Client: The target is a DUF3848 domain-containing protein from Oscillospiraceae: MDYCKELQDKLEESYHQLIQRWMASTSEQLIEAAEEISAAQFIYHNLADSIHEEDAAFLFHLDDPLETMTNKWIEENGWGIVHDEEIRHCIYSLREETEEFCMEPQL

The starting minibinder is: SFFFFFFSDDPEEAIETFKFLLKELKENGGSPEDFLELFFPFFQVLKRLGKNFSPEQKEKIREILIAFLRFVSN

Consultant: All structures and binding outcomes here are computed predictions, and none is measured.

Client: The first trial is L36D+E59G+L69A. The binder's L36 touches target Q41, E59 grazes target S27, and L69 rests on target I19, W22 and M23. Does this cost us any binding?

Consultant: No, predicted binding roughly holds, so the start remains the running best. D36 hydrogen-bonds to target Q41, and G59 still grazes S27. A69 keeps W22 and adds a backbone hydrogen bond to target Y15. The new bonds may offset the lost packing.

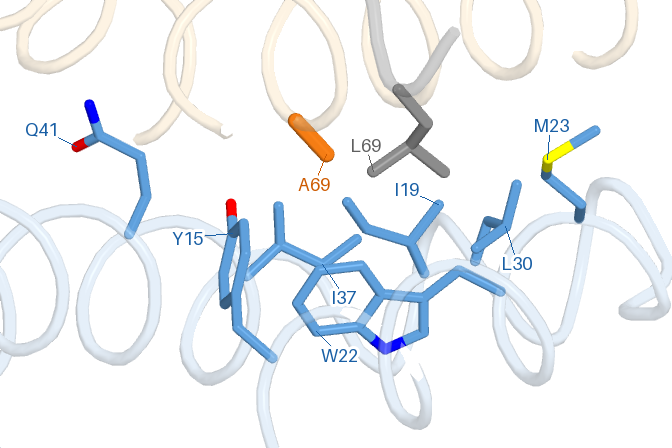
L69A near target Y15, I19, W22 and M23, with the old side chain gray, the new one orange and target residues blue. In every panel, a dashed line is a polar contact in that particular model; a bond that most other predictions lack is treated as absent in the text.

Client: The binder's L46 touches target A34, while K58 lies against target I31 and forms a salt bridge with E28. Would you expect L46W+K58V to loosen the hold?

Consultant: Yes, the predicted hold is far looser, with no reliable pose to inspect. Tryptophan may crowd the site, and valine cannot form the salt bridge, but their effects are inseparable here.

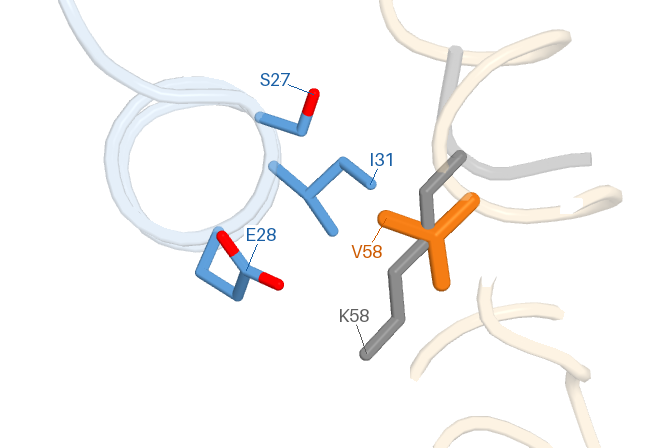
K58V with target S27, E28 and I31.

Client: The binder's I66 sits against target M23 and L30. Is the I66K version a better binder than the running best?

Consultant: No, it is predicted to be poorer, and its placement is uncertain. A charge probably suits these hydrophobic neighbors badly.

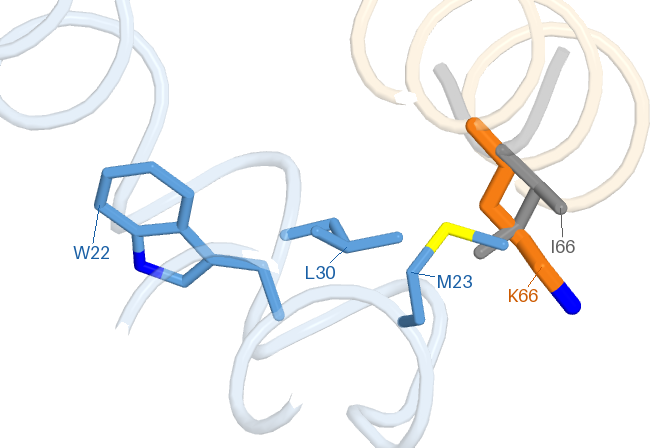
I66K with target W22, M23 and L30.

Client: Describe the change in affinity from L46S, which replaces the leucine beside target A34.

Consultant: Predicted affinity falls. S46 makes no lasting target contact, and binder F68 loses target Q41. Serine seems too small and polar to fill the space.

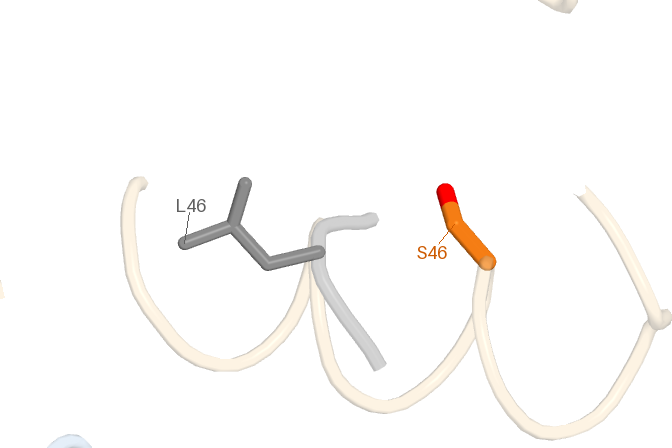
L46S, with the old binder overlaid on the new pose and no target residue near enough to draw.

Client: Is L46V, at that same contact with target A34, a gain-of-affinity change?

Consultant: No, predicted affinity is about unchanged. V46 touches target I31 as well as A34, and binder F40 picks up target G80. A compact hydrophobic side chain apparently suffices.

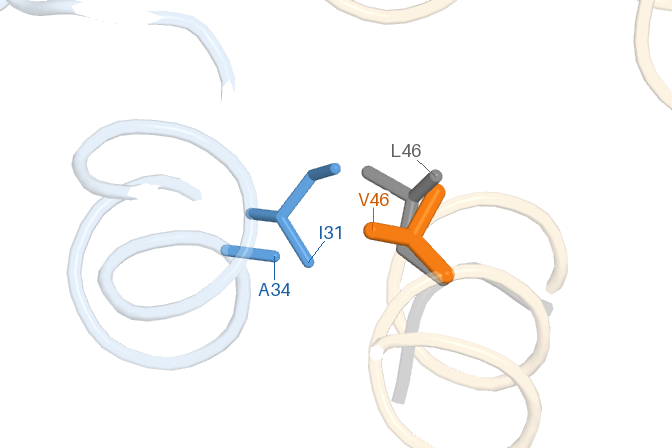
L46V with target I31 and A34.

Client: The binder's R70 leans on target M23. Does R70K cost us anything?

Consultant: No, computed binding holds about level. K70 also leans on M23, probably because both side chains have a long hydrocarbon stem.

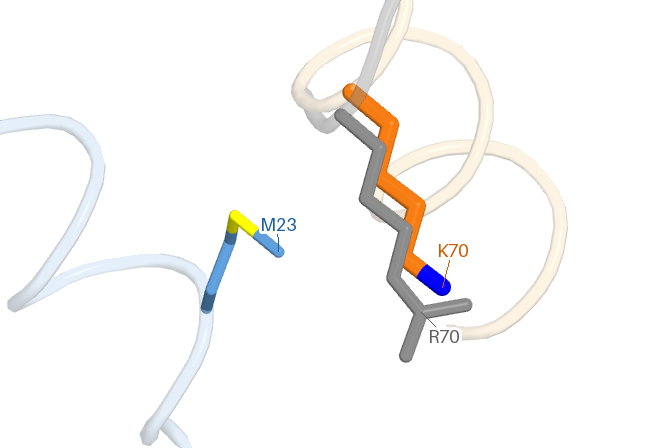
R70K with target M23.

Client: The binder's F39 has no consistent target contact. Would you expect F39S to loosen the hold?

Consultant: No, it tightens the predicted hold and becomes the running best. S39 has no consistent contact either, and binder I66 loses target L30, so the contacts leave the gain unexplained.

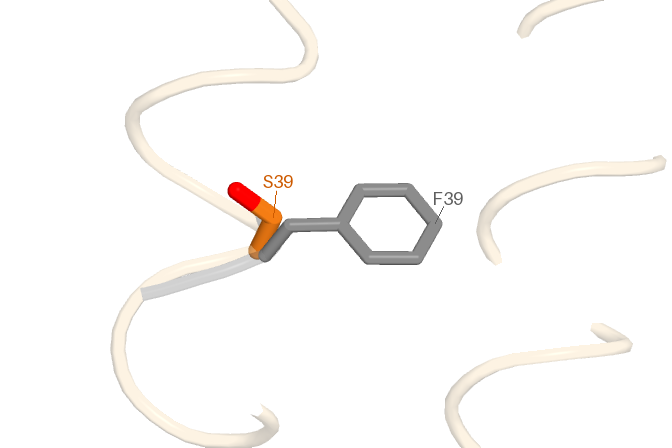
F39S, with no target residue near enough to draw.

Client: With S39 in place, the binder's I66 touches target M23. Does I66K make a better binder now?

Consultant: No, it is again predicted to be poorer. K66 keeps M23, while binder F40 loses target S38. Binder K51 gains a salt bridge with target E32, and V72 reaches target Q41, yet these evidently do not compensate. The likely problem remains a charge on a hydrophobic patch.

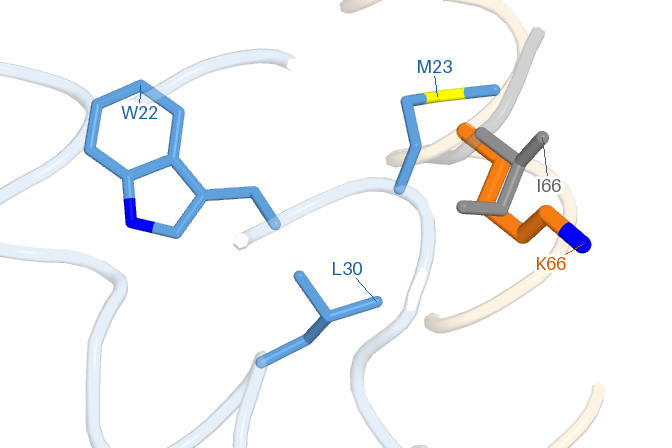
I66K beside target W22, M23 and L30.

Client: The binder's F2 has no stable target contact, F43 covers target A34, I37, S38 and W79, and L69 meets target I19, W22 and M23. Describe the effect of F2I+F43N+L69F.

Consultant: Predicted affinity falls. I2 stays off the interface, and N43 touches only target A34 and E35. F69 adds target L30 and I37, while binder S73 loses target I19. Losing the broad ring at 43 is a plausible cause, though it is not isolated.

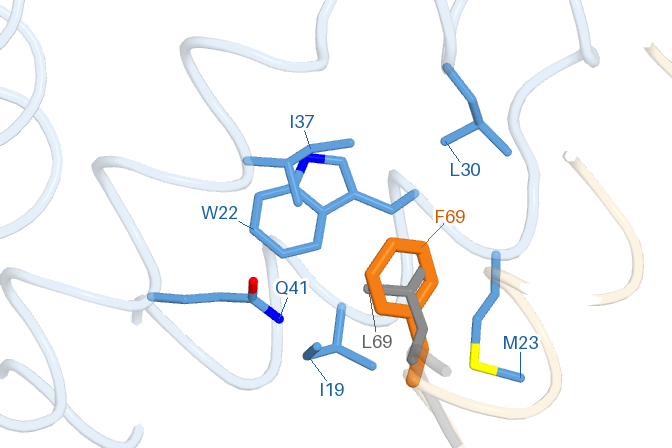
L69F with target I19, W22, M23, L30 and I37.

Client: The binder's L46 touches target A34, and its loop residue F53 touches target I31. Does L46I+F53W gain affinity?

Consultant: Yes, predicted affinity improves, making this the running best. I46 spans target I31 and A34, while W53 has no lasting target contact. Binder I61 eases off I31, and F40 trades target S38 for W79. Isoleucine may fit snugly, but valine reached the same pair without a gain, so neither change gets sole credit.

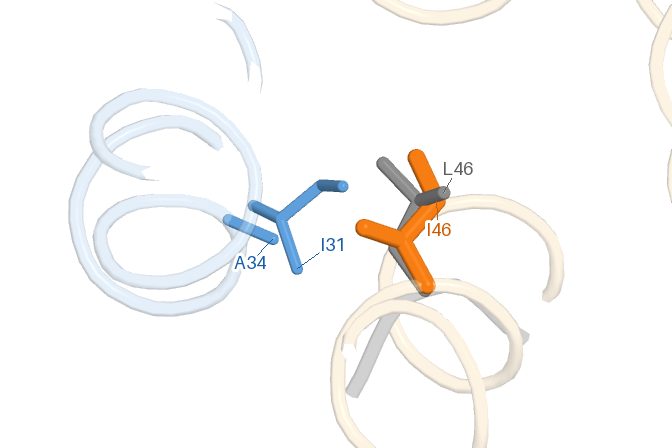
L46I with target I31 and A34.

Client: The binder's Q44 hydrogen-bonds to the backbone of target G78 and touches W79, while I61 just brushes target I31. Does Q44A+I61E cost us binding?

Consultant: Yes, predicted binding drops. A44 keeps W79 but loses the bond, and E61 only skims target S27, L30 and I31. Binder E33 gains a hydrogen bond to target H45. The lost bond or the charge near hydrophobic residues could be responsible.

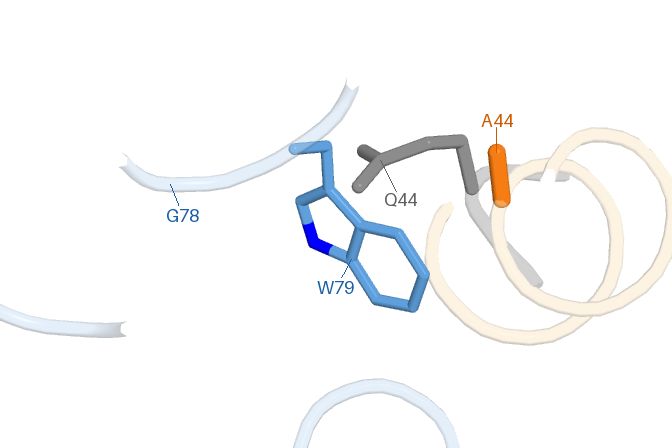
Q44A with target G78 and W79.

Client: The binder's E33 grazes target H45 and N46, and L69 meets target I19, W22 and M23. Its V72 touches target Q41 and makes a backbone hydrogen bond to Y15. Would E33R+L69I+V72L loosen the hold?

Consultant: No, the predicted hold tightens, and this becomes the running best. R33 lies against target N46 and forms a salt bridge with D84. I69 adds target I37, and L72 keeps Q41 while its backbone bond moves to target H45. Binder L36, F40 and I66 pick up target F42, S38 and L30 respectively, though F68 loses Q41. Charge pairing and fuller packing may both contribute.

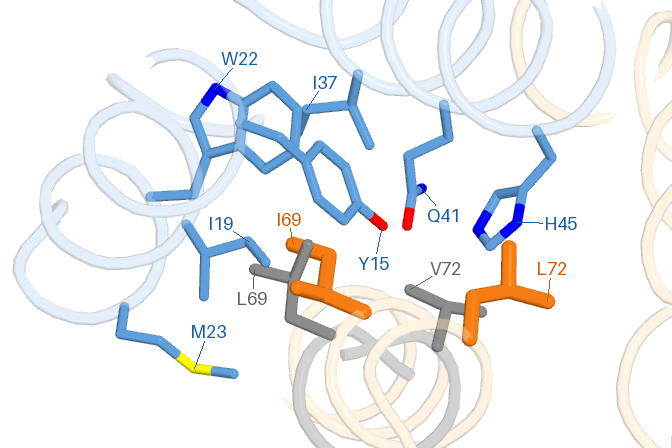
L69I+V72L with target Y15, I19, W22, M23, I37, Q41 and H45.

Client: The binder's L36 now touches target Q41, F42 and H45. R62 hydrogen-bonds to the backbone of target S25 and lies along T26, S27 and L30, and binder L65 also meets L30. Is L36N+R62Q+L65F a better binder?

Consultant: No, it is predicted to be far poorer. N36 hydrogen-bonds to Q41 but loses H45, as does binder L72. Q62 keeps the S25 bond but loses T26, and F65 adds target A34 and I37. Crowding at 65 or thinner packing at 36 and 62 may be the cause.

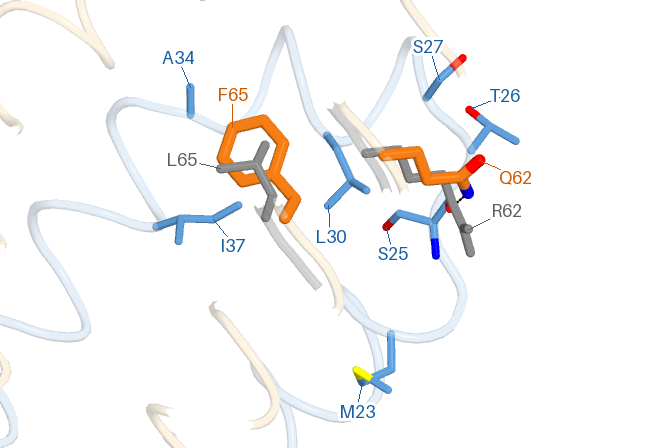
R62Q+L65F with target S25, T26, S27, L30, A34 and I37.

Client: The binder's F40 rests on target S38 and F42. Describe the effect of F40Y.

Consultant: Predicted affinity holds about steady. Y40 shifts to target W79 and G80 and hydrogen-bonds to the backbone of N77, while binder Q44 loses its bond to target G78. It looks like an even trade.

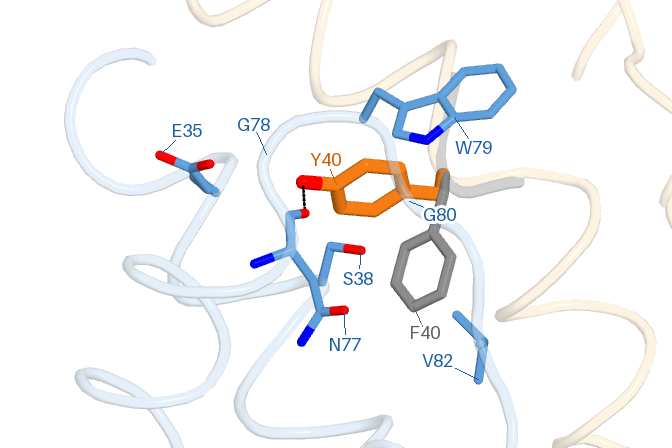
F40Y with target S38, N77, G78, W79 and G80.

Client: Does L36N alone, replacing the leucine against target Q41, F42 and H45, gain affinity?

Consultant: No, it reduces predicted affinity. N36 keeps F42 and hydrogen-bonds to Q41, but loses H45. The bond seems not to repay the packing. The earlier L36D was tolerated, but it came with other changes, when leucine touched only Q41.

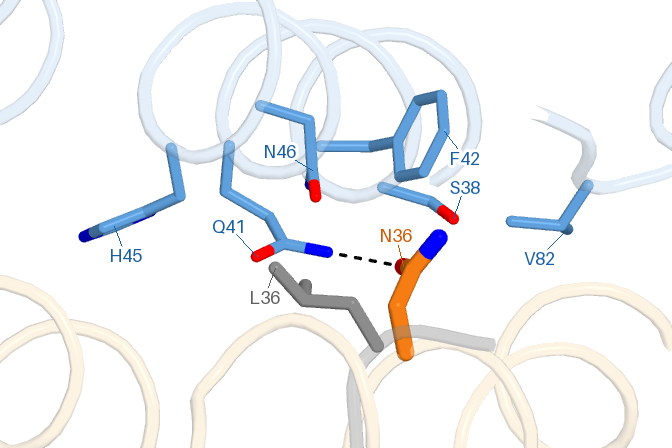
L36N with target Q41, F42 and H45.

Client: The binder's R33 meets target N46 and D84, F43 covers target A34, I37 and S38, and L72 engages target Q41 and H45. Does R33T+F43M+L72Q cost us binding?

Consultant: Yes, computed binding weakens. T33 loses the D84 salt bridge, M43 loses I37, and Q72 keeps both contacts. Binder S39 gains a hydrogen bond to target S38, F40 moves from S38 to target E35 and W73, and R62 loses target T26. The missing bridge and ring are both suspects.

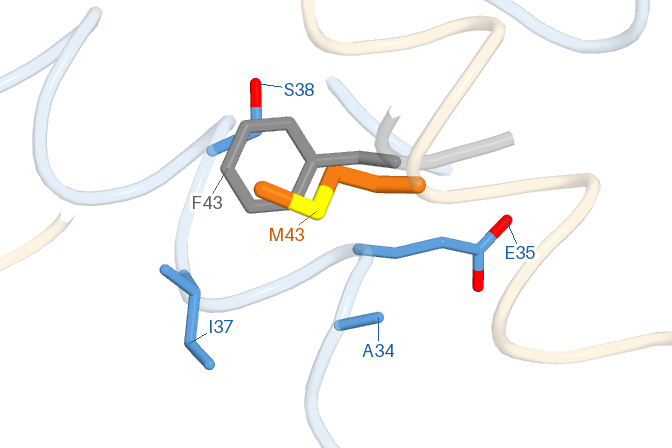
F43M with target A34, E35, I37 and S38.

Client: The binder's L36 touches target Q41, F42 and H45, and F40 touches target S38 and F42. Would L36N+F40Y loosen the hold?

Consultant: Yes, the predicted hold loosens. N36 again bonds to Q41 and loses H45. Y40 hydrogen-bonds to the backbone of target N77, G78 and G80, and binder R33 gains a salt bridge with target D49, but binder Q44 and L72 lose their hydrogen bonds. Given the single changes, L36N is the likelier cause.

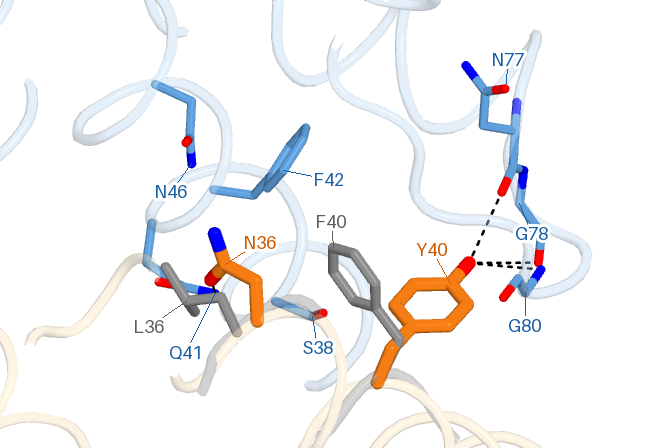
L36N+F40Y with target Q41, F42, N77, G78 and G80.

Client: The binder's F4 has no regular target contact, F40 meets target S38 and F42, and Q44 bonds to target G78. Is F4Y+F40Y+Q44L a better binder?

Consultant: No, it is predicted to be poorer. Y4 stays off the interface, Y40 hydrogen-bonds to target E35, and L44 touches E35 and W79 without the G78 bond. Binder K47 gives up its E35 salt bridge and touches target E32, while L36 loses target H45. Disrupted polar pairing may explain the drop.

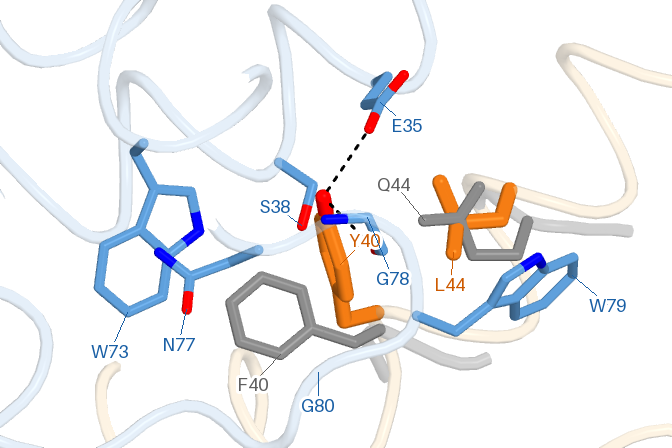
F40Y+Q44L with target E35, S38, G78 and W79.

Client: The binder's F4 sits off the interface, F43 covers target A34, I37 and S38, and R70 leans on target M23. Describe the effect of F4M+F43L+R70Q.

Consultant: Predicted affinity falls. M4 makes no lasting contact and Q70 keeps M23, but L43 loses I37. Binder R33 also loses target N46, and I69 loses M23. Every replacement of F43 gives up I37, suggesting that the ring matters, though each comes with other changes.

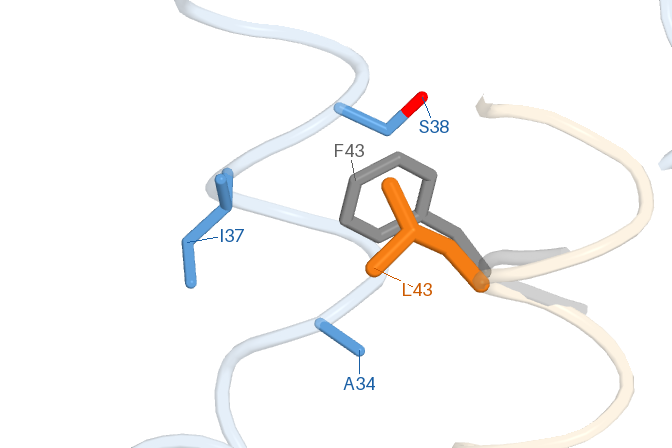
F43L with target A34, I37 and S38.

Client: Which design is best overall?

Consultant: The one carrying E33R+F39S+L46I+F53W+L69I+V72L, which is predicted to bind far better than the start, with a confidently modelled interface: SFFFFFFSDDPEEAIETFKFLLKELKENGGSPRDFLELSFPFFQVIKRLGKNWSPEQKEKIREILIAFIRFLSN

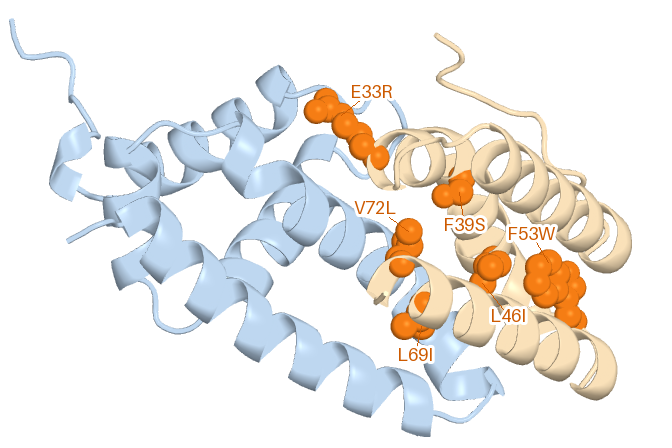
The final complex, with the target pale blue, the binder pale orange and the side chains that differ from the start as orange spheres.

Client: What does this target want from a binder?

Consultant: The predictions favor hydrophobic packing from the binder's second and third helices. On the second, that means leucine at 36 against target Q41, F42 and H45, phenylalanine or tyrosine at 40, probably phenylalanine at 43 over target A34 and I37, and a medium hydrophobic residue at 46 beside target I31 and A34. On the third, L65, I66 and I69 cover the target patch of I19, W22, M23 and L30, with L72 against target Q41.

Around that core, the favored design pairs binder R33, K47 and K58 with target D84, E35 and E28 respectively, while binder Q44 and R62 bond to the target backbone at G78 and S25. None of these is tested alone. Serine is favored over phenylalanine at binder position 39, for no evident interface reason.

The predictions argue against lysine at 66, serine at 46 and asparagine at 36 and, less certainly, against bulky rings at 46 or 65 and losing the ring at 43. Extra hydrogen bonds or salt bridges bring no dependable predicted gain when they come at the expense of packing.